The binder covers a largely helical face of FlbT, a protein from Terasakiella. This surface combines nonpolar side chains with charged ones and includes a few loops. The binder has 74 residues and meets it mainly through its third and fourth helices.

Target sequence, possibly one domain of the protein: MPLTIDLKHGDRMIINGAVIEMASPNSKIIIHNEAAILRGKEIMQQADAKTPAKRVYFSLQGAYIFKEKEGEFLHAFDKYLADFLQATPSSLEIVQKIKELVEGDQIYKALKEAAHLIEHEEKVLKSAGISLG

Starting binder: GLTALERSRRLSPEQRAEGLAGPKTFFRIYLRILKRWAREEEADGEQQELAREQRRFIRRLERQVRRLFREMEQ

Computed backbone of the complex, before any changes:
Amino acid sequence: MPLTIDLKHGDRMIINGAVIEMASPNSKIIIHNEAAILRGKEIMQQADAKTPAKRVYFSLQGAYIFKEKEGEFLHAFDKYLADFLQATPSSLEIVQKIKELVEGDQIYKALKEAAHLIEHEEKVLKSAGISLG
Amino acid sequence: GLTALERSRRLSPEQRAEGLAGPKTFFRIYLRILKRWAREEEADGEQQELAREQRRFIRRLERQVRRLFREMEQ
């Protein structure tokens, strides 16, 4: 079940923990085997993970990409998720969905749901009149 | 008709204070969590740059929160 990925010059992706950047004009790559892949906008930098919801996302990103360190990343994830819920009880439904996905070993899906948690956090802050910039 | 702005002009000081209780509780807990993380990262020598960035972020956020609540209280 090969996956063909179109890459433009300067595009970055992570494959099984390796950071890859397209240095040449636009081209394609074919991934023939299963791999942990994150592309472009899905990738969060450590320096950008300043809020509780972003820490949840970043820890799940680590668990997905670095399988040998999955336990360490999921431990951090559990802590950050619990802290977020403490501050934001209204997020209970989203938090429970993320936990269910992680318990079912669907880490990539949990990561996509954590992007919704970031959106929820931004809405809560915006409704209070705060801009995170 | 009567808009949300026109309704808000009719609120008592007590009703306005009640409307701020939730956001104040949220930010108290939110900031406390962020400060705890910054301290933990500072204690871990390998995360000192992260801790410095986090402290800068917390200071900016606290400034905004204080300004917001001052303005809403009058």

Every structure and outcome here is a computer prediction, and none is a laboratory measurement. Each trial makes substitutions in the binder and compares the result with the incumbent, the best design so far.

## Trial 1: R36Y

Problem: What does R36Y do on the third helix?

Solution: The variant ranks worse, so the starting design remains the incumbent. R36 forms a salt bridge with the target's D83, whereas tyrosine finds no lasting partner. Losing that charge pair is the likely cost.

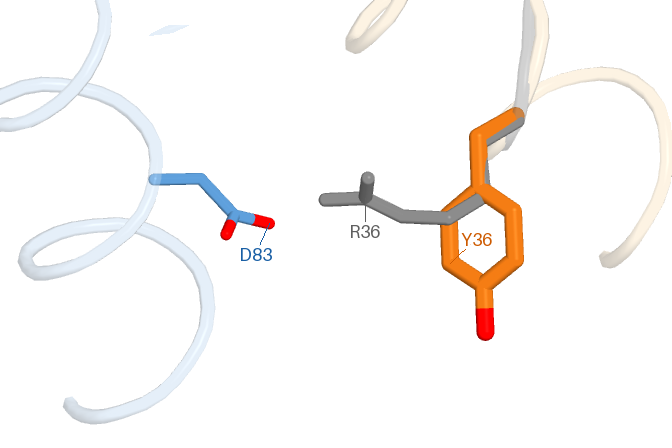
R36Y beside target D83, with the old side chain gray, the new one orange and target residues blue. In every panel, a dashed line is a polar contact in that particular model; only those that persist from model to model count as bonds in the text.

## Trial 2: L34F

Problem: How does L34F, a step up in size, fare?

Solution: It ranks far worse. Leucine rests against target P52, and phenylalanine reaches T51 as well. However, the binder's Q54 loses its packing against target K50, and F57 loses T51. The ring probably crowds its neighbors.

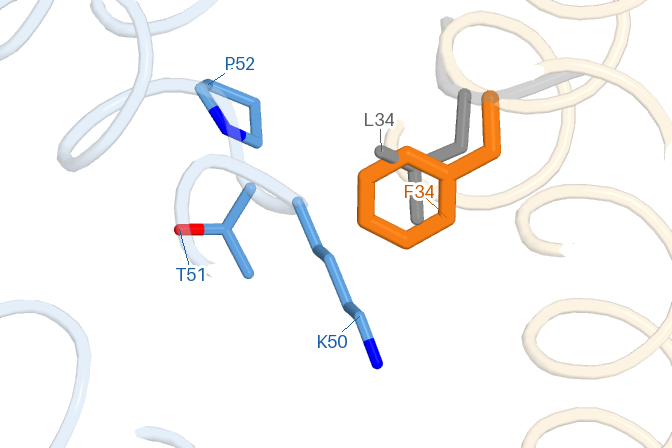
L34F with target K50, T51 and P52.

## Trial 3: F26W/I29Y/Q54M

Problem: What follows from F26W/I29Y/Q54M?

Solution: The predicted effect is strongly negative, and the binder cannot be placed reliably. In the incumbent, F26 nestles among target A87, T88, V124 and L125, I29 meets Q86 and A87, and Q54 hydrogen-bonds to the K50 backbone. The larger rings may not fit, but no substitution is isolated.

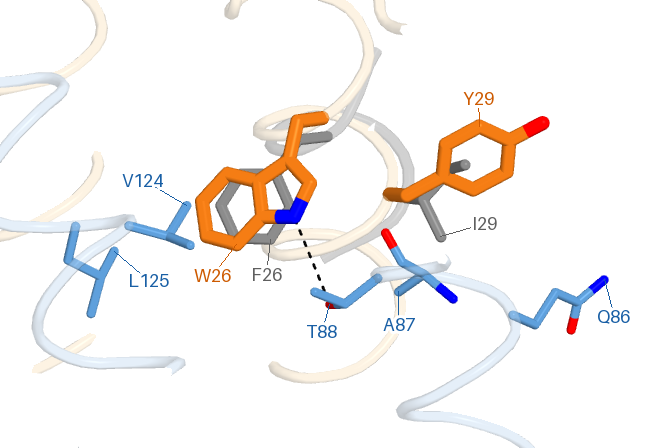
F26W/I29Y with target Q86, A87, T88, V124 and L125.

## Trial 4: F57H

Problem: How does F57H play on the fourth helix?

Solution: It is far inferior by the score. Phenylalanine spans target K50, T51 and L132. Histidine keeps only K50, and the binder's Q54 stops packing there. A smaller, more polar ring seems to cover this patch poorly.

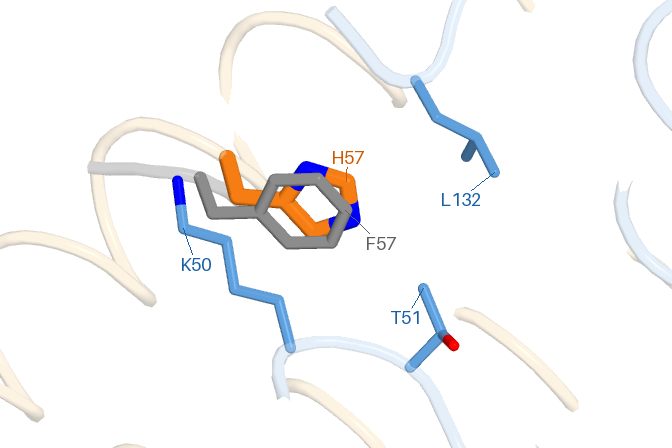
F57H with target K50, T51 and L132.

## Trial 5: Y30P/E40W/Q64F

Problem: Where does Y30P/E40W/Q64F rank?

Solution: It ranks far worse, with no dependable binding arrangement. Gone are Y30's packing and hydrogen bond to target E121, E40's salt bridge to K79, and Q64's hydrogen bond to the S131 backbone. Proline also tends to disrupt helices, though the blame cannot be divided.

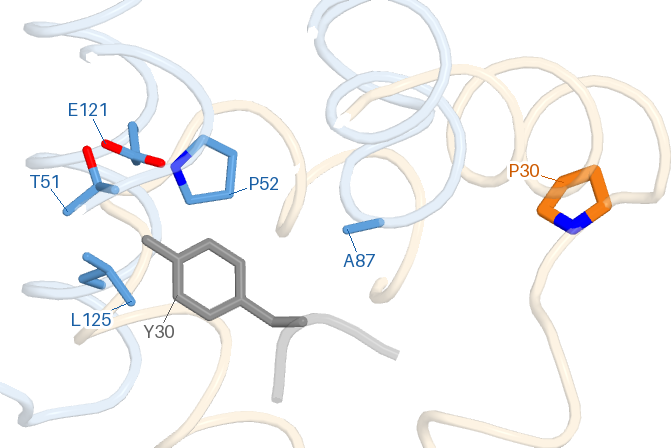
Y30P, laid onto the earlier design's pose, with target P52, A87, E121 and L125.

## Trial 6: I33A/V65Q/L68M

Problem: What comes of I33A/V65Q/L68M?

Solution: The ranking is about level, and the incumbent stays. Alanine still touches target D83, while positions 65 and 68 both let go of I130, with methionine just grazing A128 and G129. The binder's F26 gains target A128 as F27 loses L125. These positions appear to have some slack.

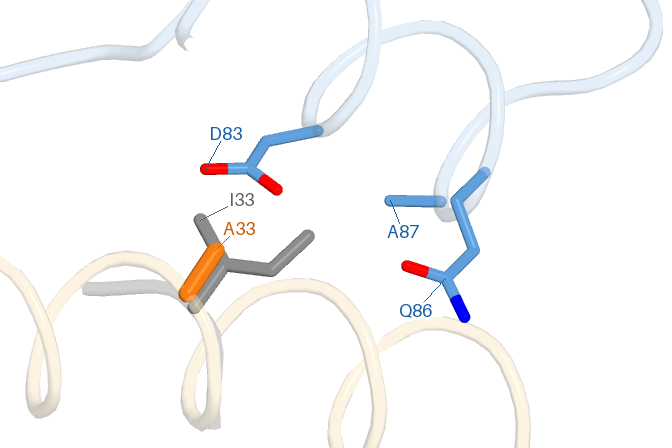
I33A with target D83, Q86 and A87.

## Trial 7: F57Y

Problem: What does the added hydroxyl of F57Y do?

Solution: The predicted effect is neutral, so F57 stays. Tyrosine covers the same target residues, K50, T51 and L132. Set beside the histidine result, this suggests that a six-membered aromatic ring is what matters.

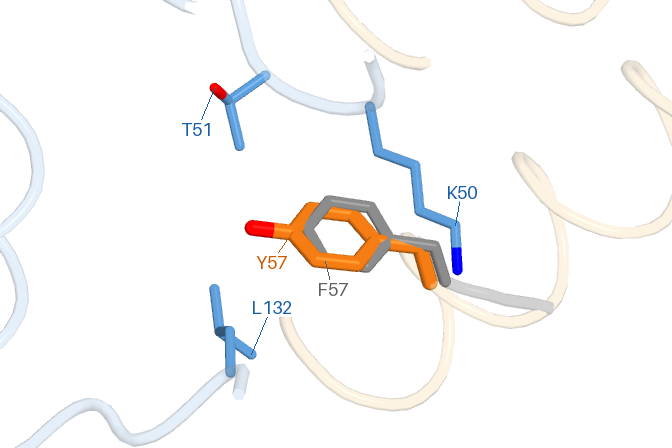
F57Y with target K50, T51 and L132.

## Trial 8: F26Y/I33M/Q54L

Problem: How does F26Y/I33M/Q54L compare?

Solution: It is far inferior by the score. The binder settles differently, with Y26 leaving phenylalanine's pocket for target P89. M33 adds target P52 and A87, L54 only brushes K50, and W37 loses its hydrogen bond to D83. The pocket may reject a hydroxyl, but that substitution is not tested alone.

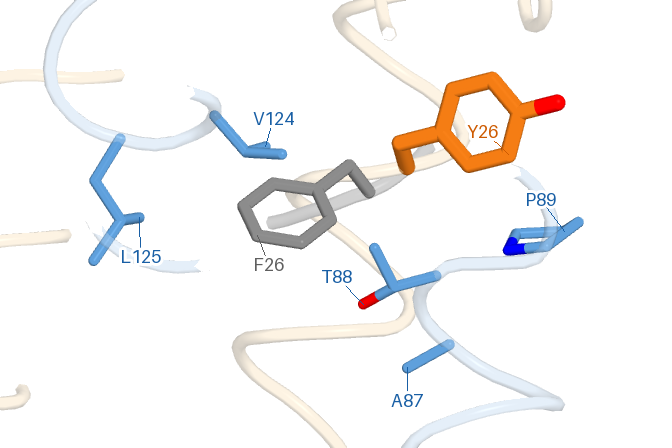
F26Y with target A87, T88, P89, V124 and L125.

## Trial 9: F27N

Problem: What happens with F27N?

Solution: The design ranks worse. F27 lies across target L125, A128 and I130, while asparagine holds none of them, and the binder's Q64 also slips off I130. A short polar side chain seems ill suited to this greasy surface.

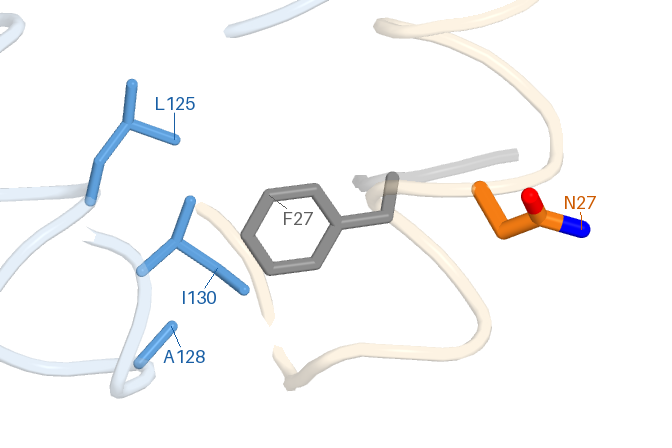
F27N with target L125, A128 and I130.

## Trial 10: F27N/I29V/L61E

Problem: And F27N/I29V/L61E together?

Solution: The predicted effect is strongly negative, leaving the binder's position uncertain. The drop exceeds that of F27N alone. Valine shortens the side chain facing target Q86 and A87, and glutamate puts a charge where L61 skims I130 and L132. Either could add to the damage.

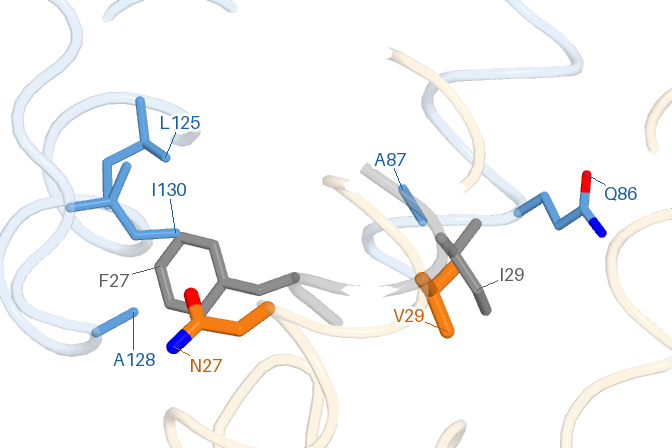
F27N/I29V with target Q86, A87, L125, A128 and I130.

## Trial 11: I33V

Problem: What does trimming one carbon with I33V change?

Solution: The score is essentially unchanged, and I33 remains. Both side chains touch target D83. New contacts, from binder L34 to target T51 and binder Q47 to target Q46, bring no evident gain.

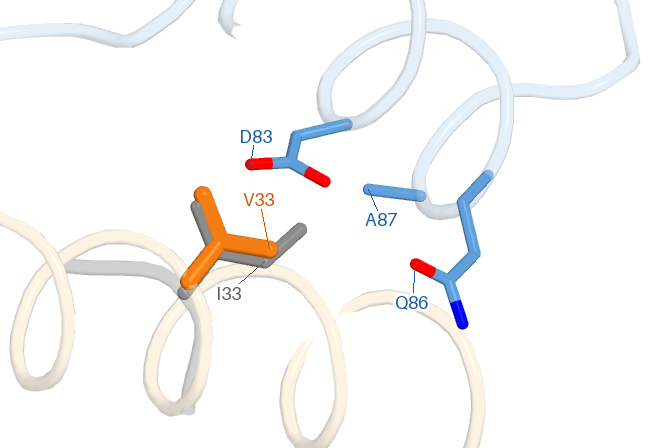
I33V with target D83, Q86 and A87.

## Trial 12: E53S/Q64D/L68Q

Problem: How does E53S/Q64D/L68Q fare on the fourth helix?

Solution: It ranks better and becomes the incumbent. Serine hydrogen-bonds to target K50, which glutamate hardly reached, and Q68 adds G129 to leucine's contact with I130. D64 gives up the S131 hydrogen bond and most contact with I130. The new contacts may outweigh that loss, but the credit belongs to the set.

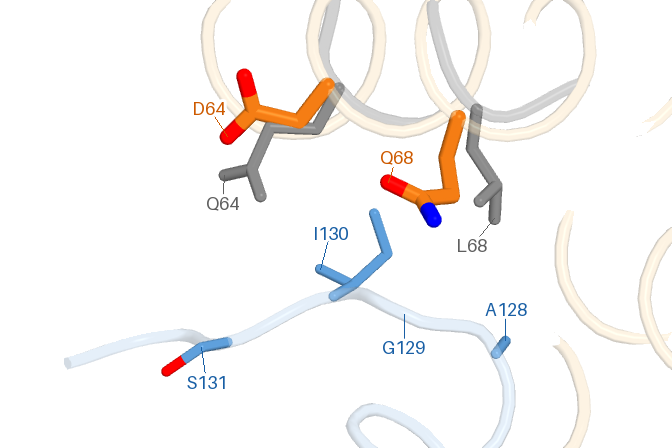
Q64D/L68Q with target A128, G129, I130 and S131.

## Trial 13: A4V/V65A/Q68A

Problem: What is the effect of A4V/V65A/Q68A?

Solution: The variant is inferior by the score. A65 still meets target I130, but A68 retains only G129, and position 4 loses a faint touch on S127. Binder P23 gains target A128, while W37 loses T51. Thinner coverage of I130 is one possible cause.

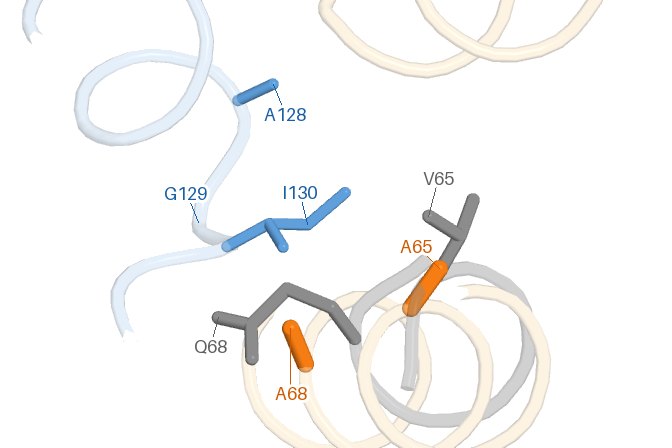
V65A/Q68A with target A128, G129 and I130.

## Trial 14: Y30E/E40Q/V65M

Problem: Where does Y30E/E40Q/V65M land?

Solution: It ranks far worse, and no convincing complex emerges. Glutamate replaces a ring that contacts target P52, E121 and L125, and may repel E121. Q40 lacks the charge to pair with target K79, and M65 adds bulk near I130. Their separate effects are unknown.

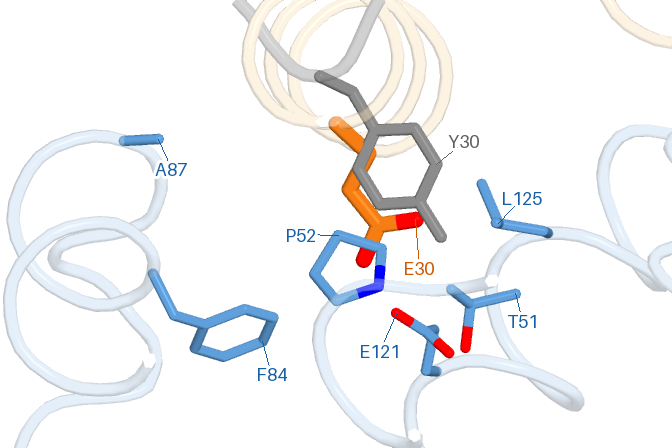
Y30E with target P52, A87, E121 and L125.

## Trial 15: W37Y

Problem: What does exchanging rings with W37Y do?

Solution: The predicted effect is positive, making this the new incumbent. Tyrosine gives up target T51 but keeps P52, R55, Y80 and D83, including a hydrogen bond to D83. The binder's L50 now meets target Q46 and A47. Perhaps the smaller ring lets the fourth helix settle closer.

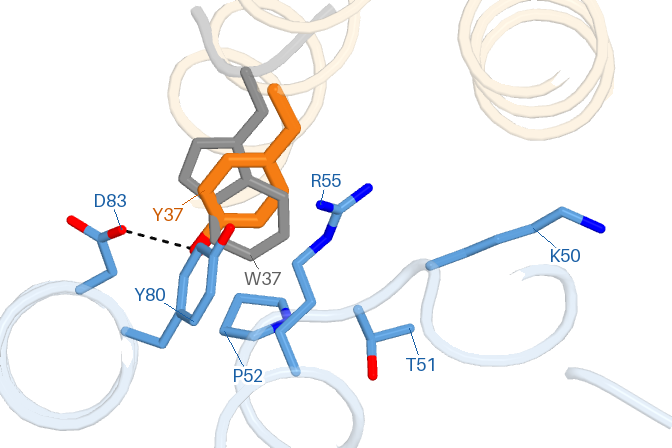
W37Y with target T51, P52, R55, Y80 and D83.

## Trial 16: E46G

Problem: Does E46G, in a binder loop, matter?

Solution: It ranks about the same and is not kept. Neither residue makes persistent contact with the target, which probably explains the indifference.

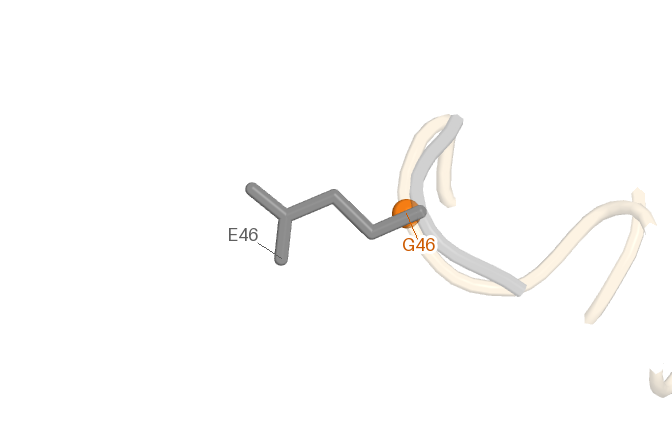
E46G, with no target residue close enough to be drawn.

## Trial 17: P23L/Q54L/D64Q

Problem: What results from P23L/Q54L/D64Q?

Solution: The predicted effect is neutral, and the incumbent holds. L23 picks up target A128, and Q64 regains I130 and the S131 hydrogen bond. L54 still leans on K50 but loses hydrogen bonds to its backbone and to R55, while binder E40 loses its bridge to target K79. Gains and losses may cancel.

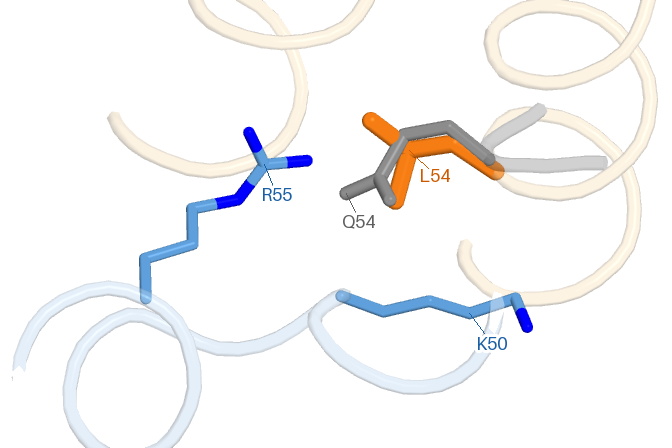
Q54L with target K50 and R55.

## Trial 18: E14Q/L34I/F57T

Problem: How does E14Q/L34I/F57T rank?

Solution: It ranks far worse. Q14 gains a hydrogen bond to target H120, and I34 firms up contact with P52. T57 hydrogen-bonds to K50 but abandons the ring's packing against K50, T51 and L132. That loss echoes F57H and is the leading suspect, though it is not isolated.

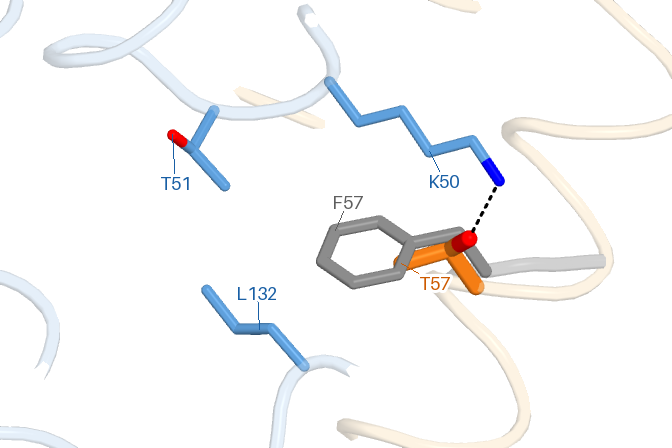
F57T with target K50, T51 and L132.

## Trial 19: Q54L

Problem: What does Q54L do alone?

Solution: It is level by the score, so Q54 stays. Leucine preserves the packing against target K50 without glutamine's hydrogen bonds to the K50 backbone and R55. Those bonds appear dispensable here.

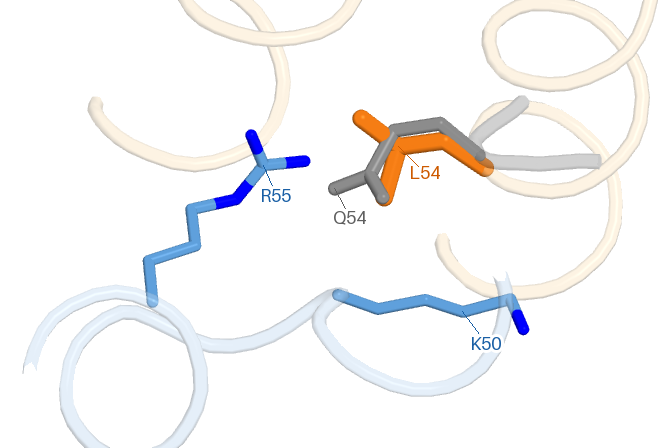
Q54L with target K50 and R55.

## What this target wants

The best design carries W37Y/E53S/Q64D/L68Q. It ranks far better than the start, and its interface is predicted with confidence.

Final binder: GLTALERSRRLSPEQRAEGLAGPKTFFRIYLRILKRYAREEEADGEQQELARSQRRFIRRLERDVRRQFREMEQ

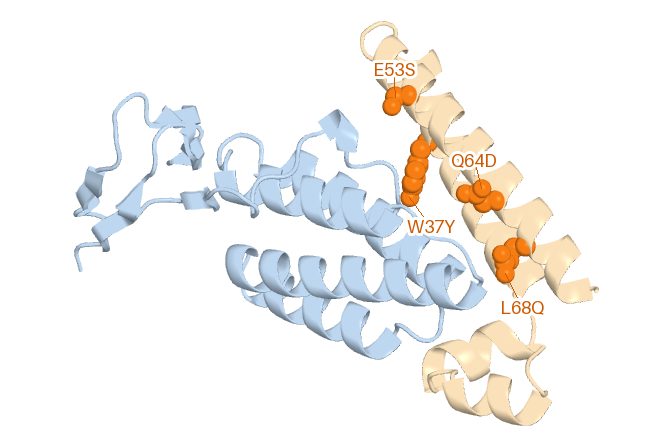
The whole final complex, with the target pale blue, the binder pale orange and side chains that differ from the start as orange spheres.

The predictions favor a row of aromatic residues on the third helix. Binder F26 and F27 cover the nonpolar patch around target L125, Y30 combines packing with a hydrogen bond to target E121, and tyrosine outranks tryptophan at 37, beside target D83. The evidence for 26 and 30 comes only from combined substitutions. Around these rings, binder R36, E40 and E41 pair with target D83, K79 and R55, although only R36 is tested alone.

On the fourth helix, the predictions favor phenylalanine or tyrosine at 57, against target K50, T51 and L132, along with S53, D64 and Q68 as a set. Position 33 accepts smaller nonpolar side chains, 54 accepts leucine, and loop position 46 accepts glycine. They disfavor phenylalanine at 34, tyrosine in place of R36, and small polar replacements for the rings at 27 and 57.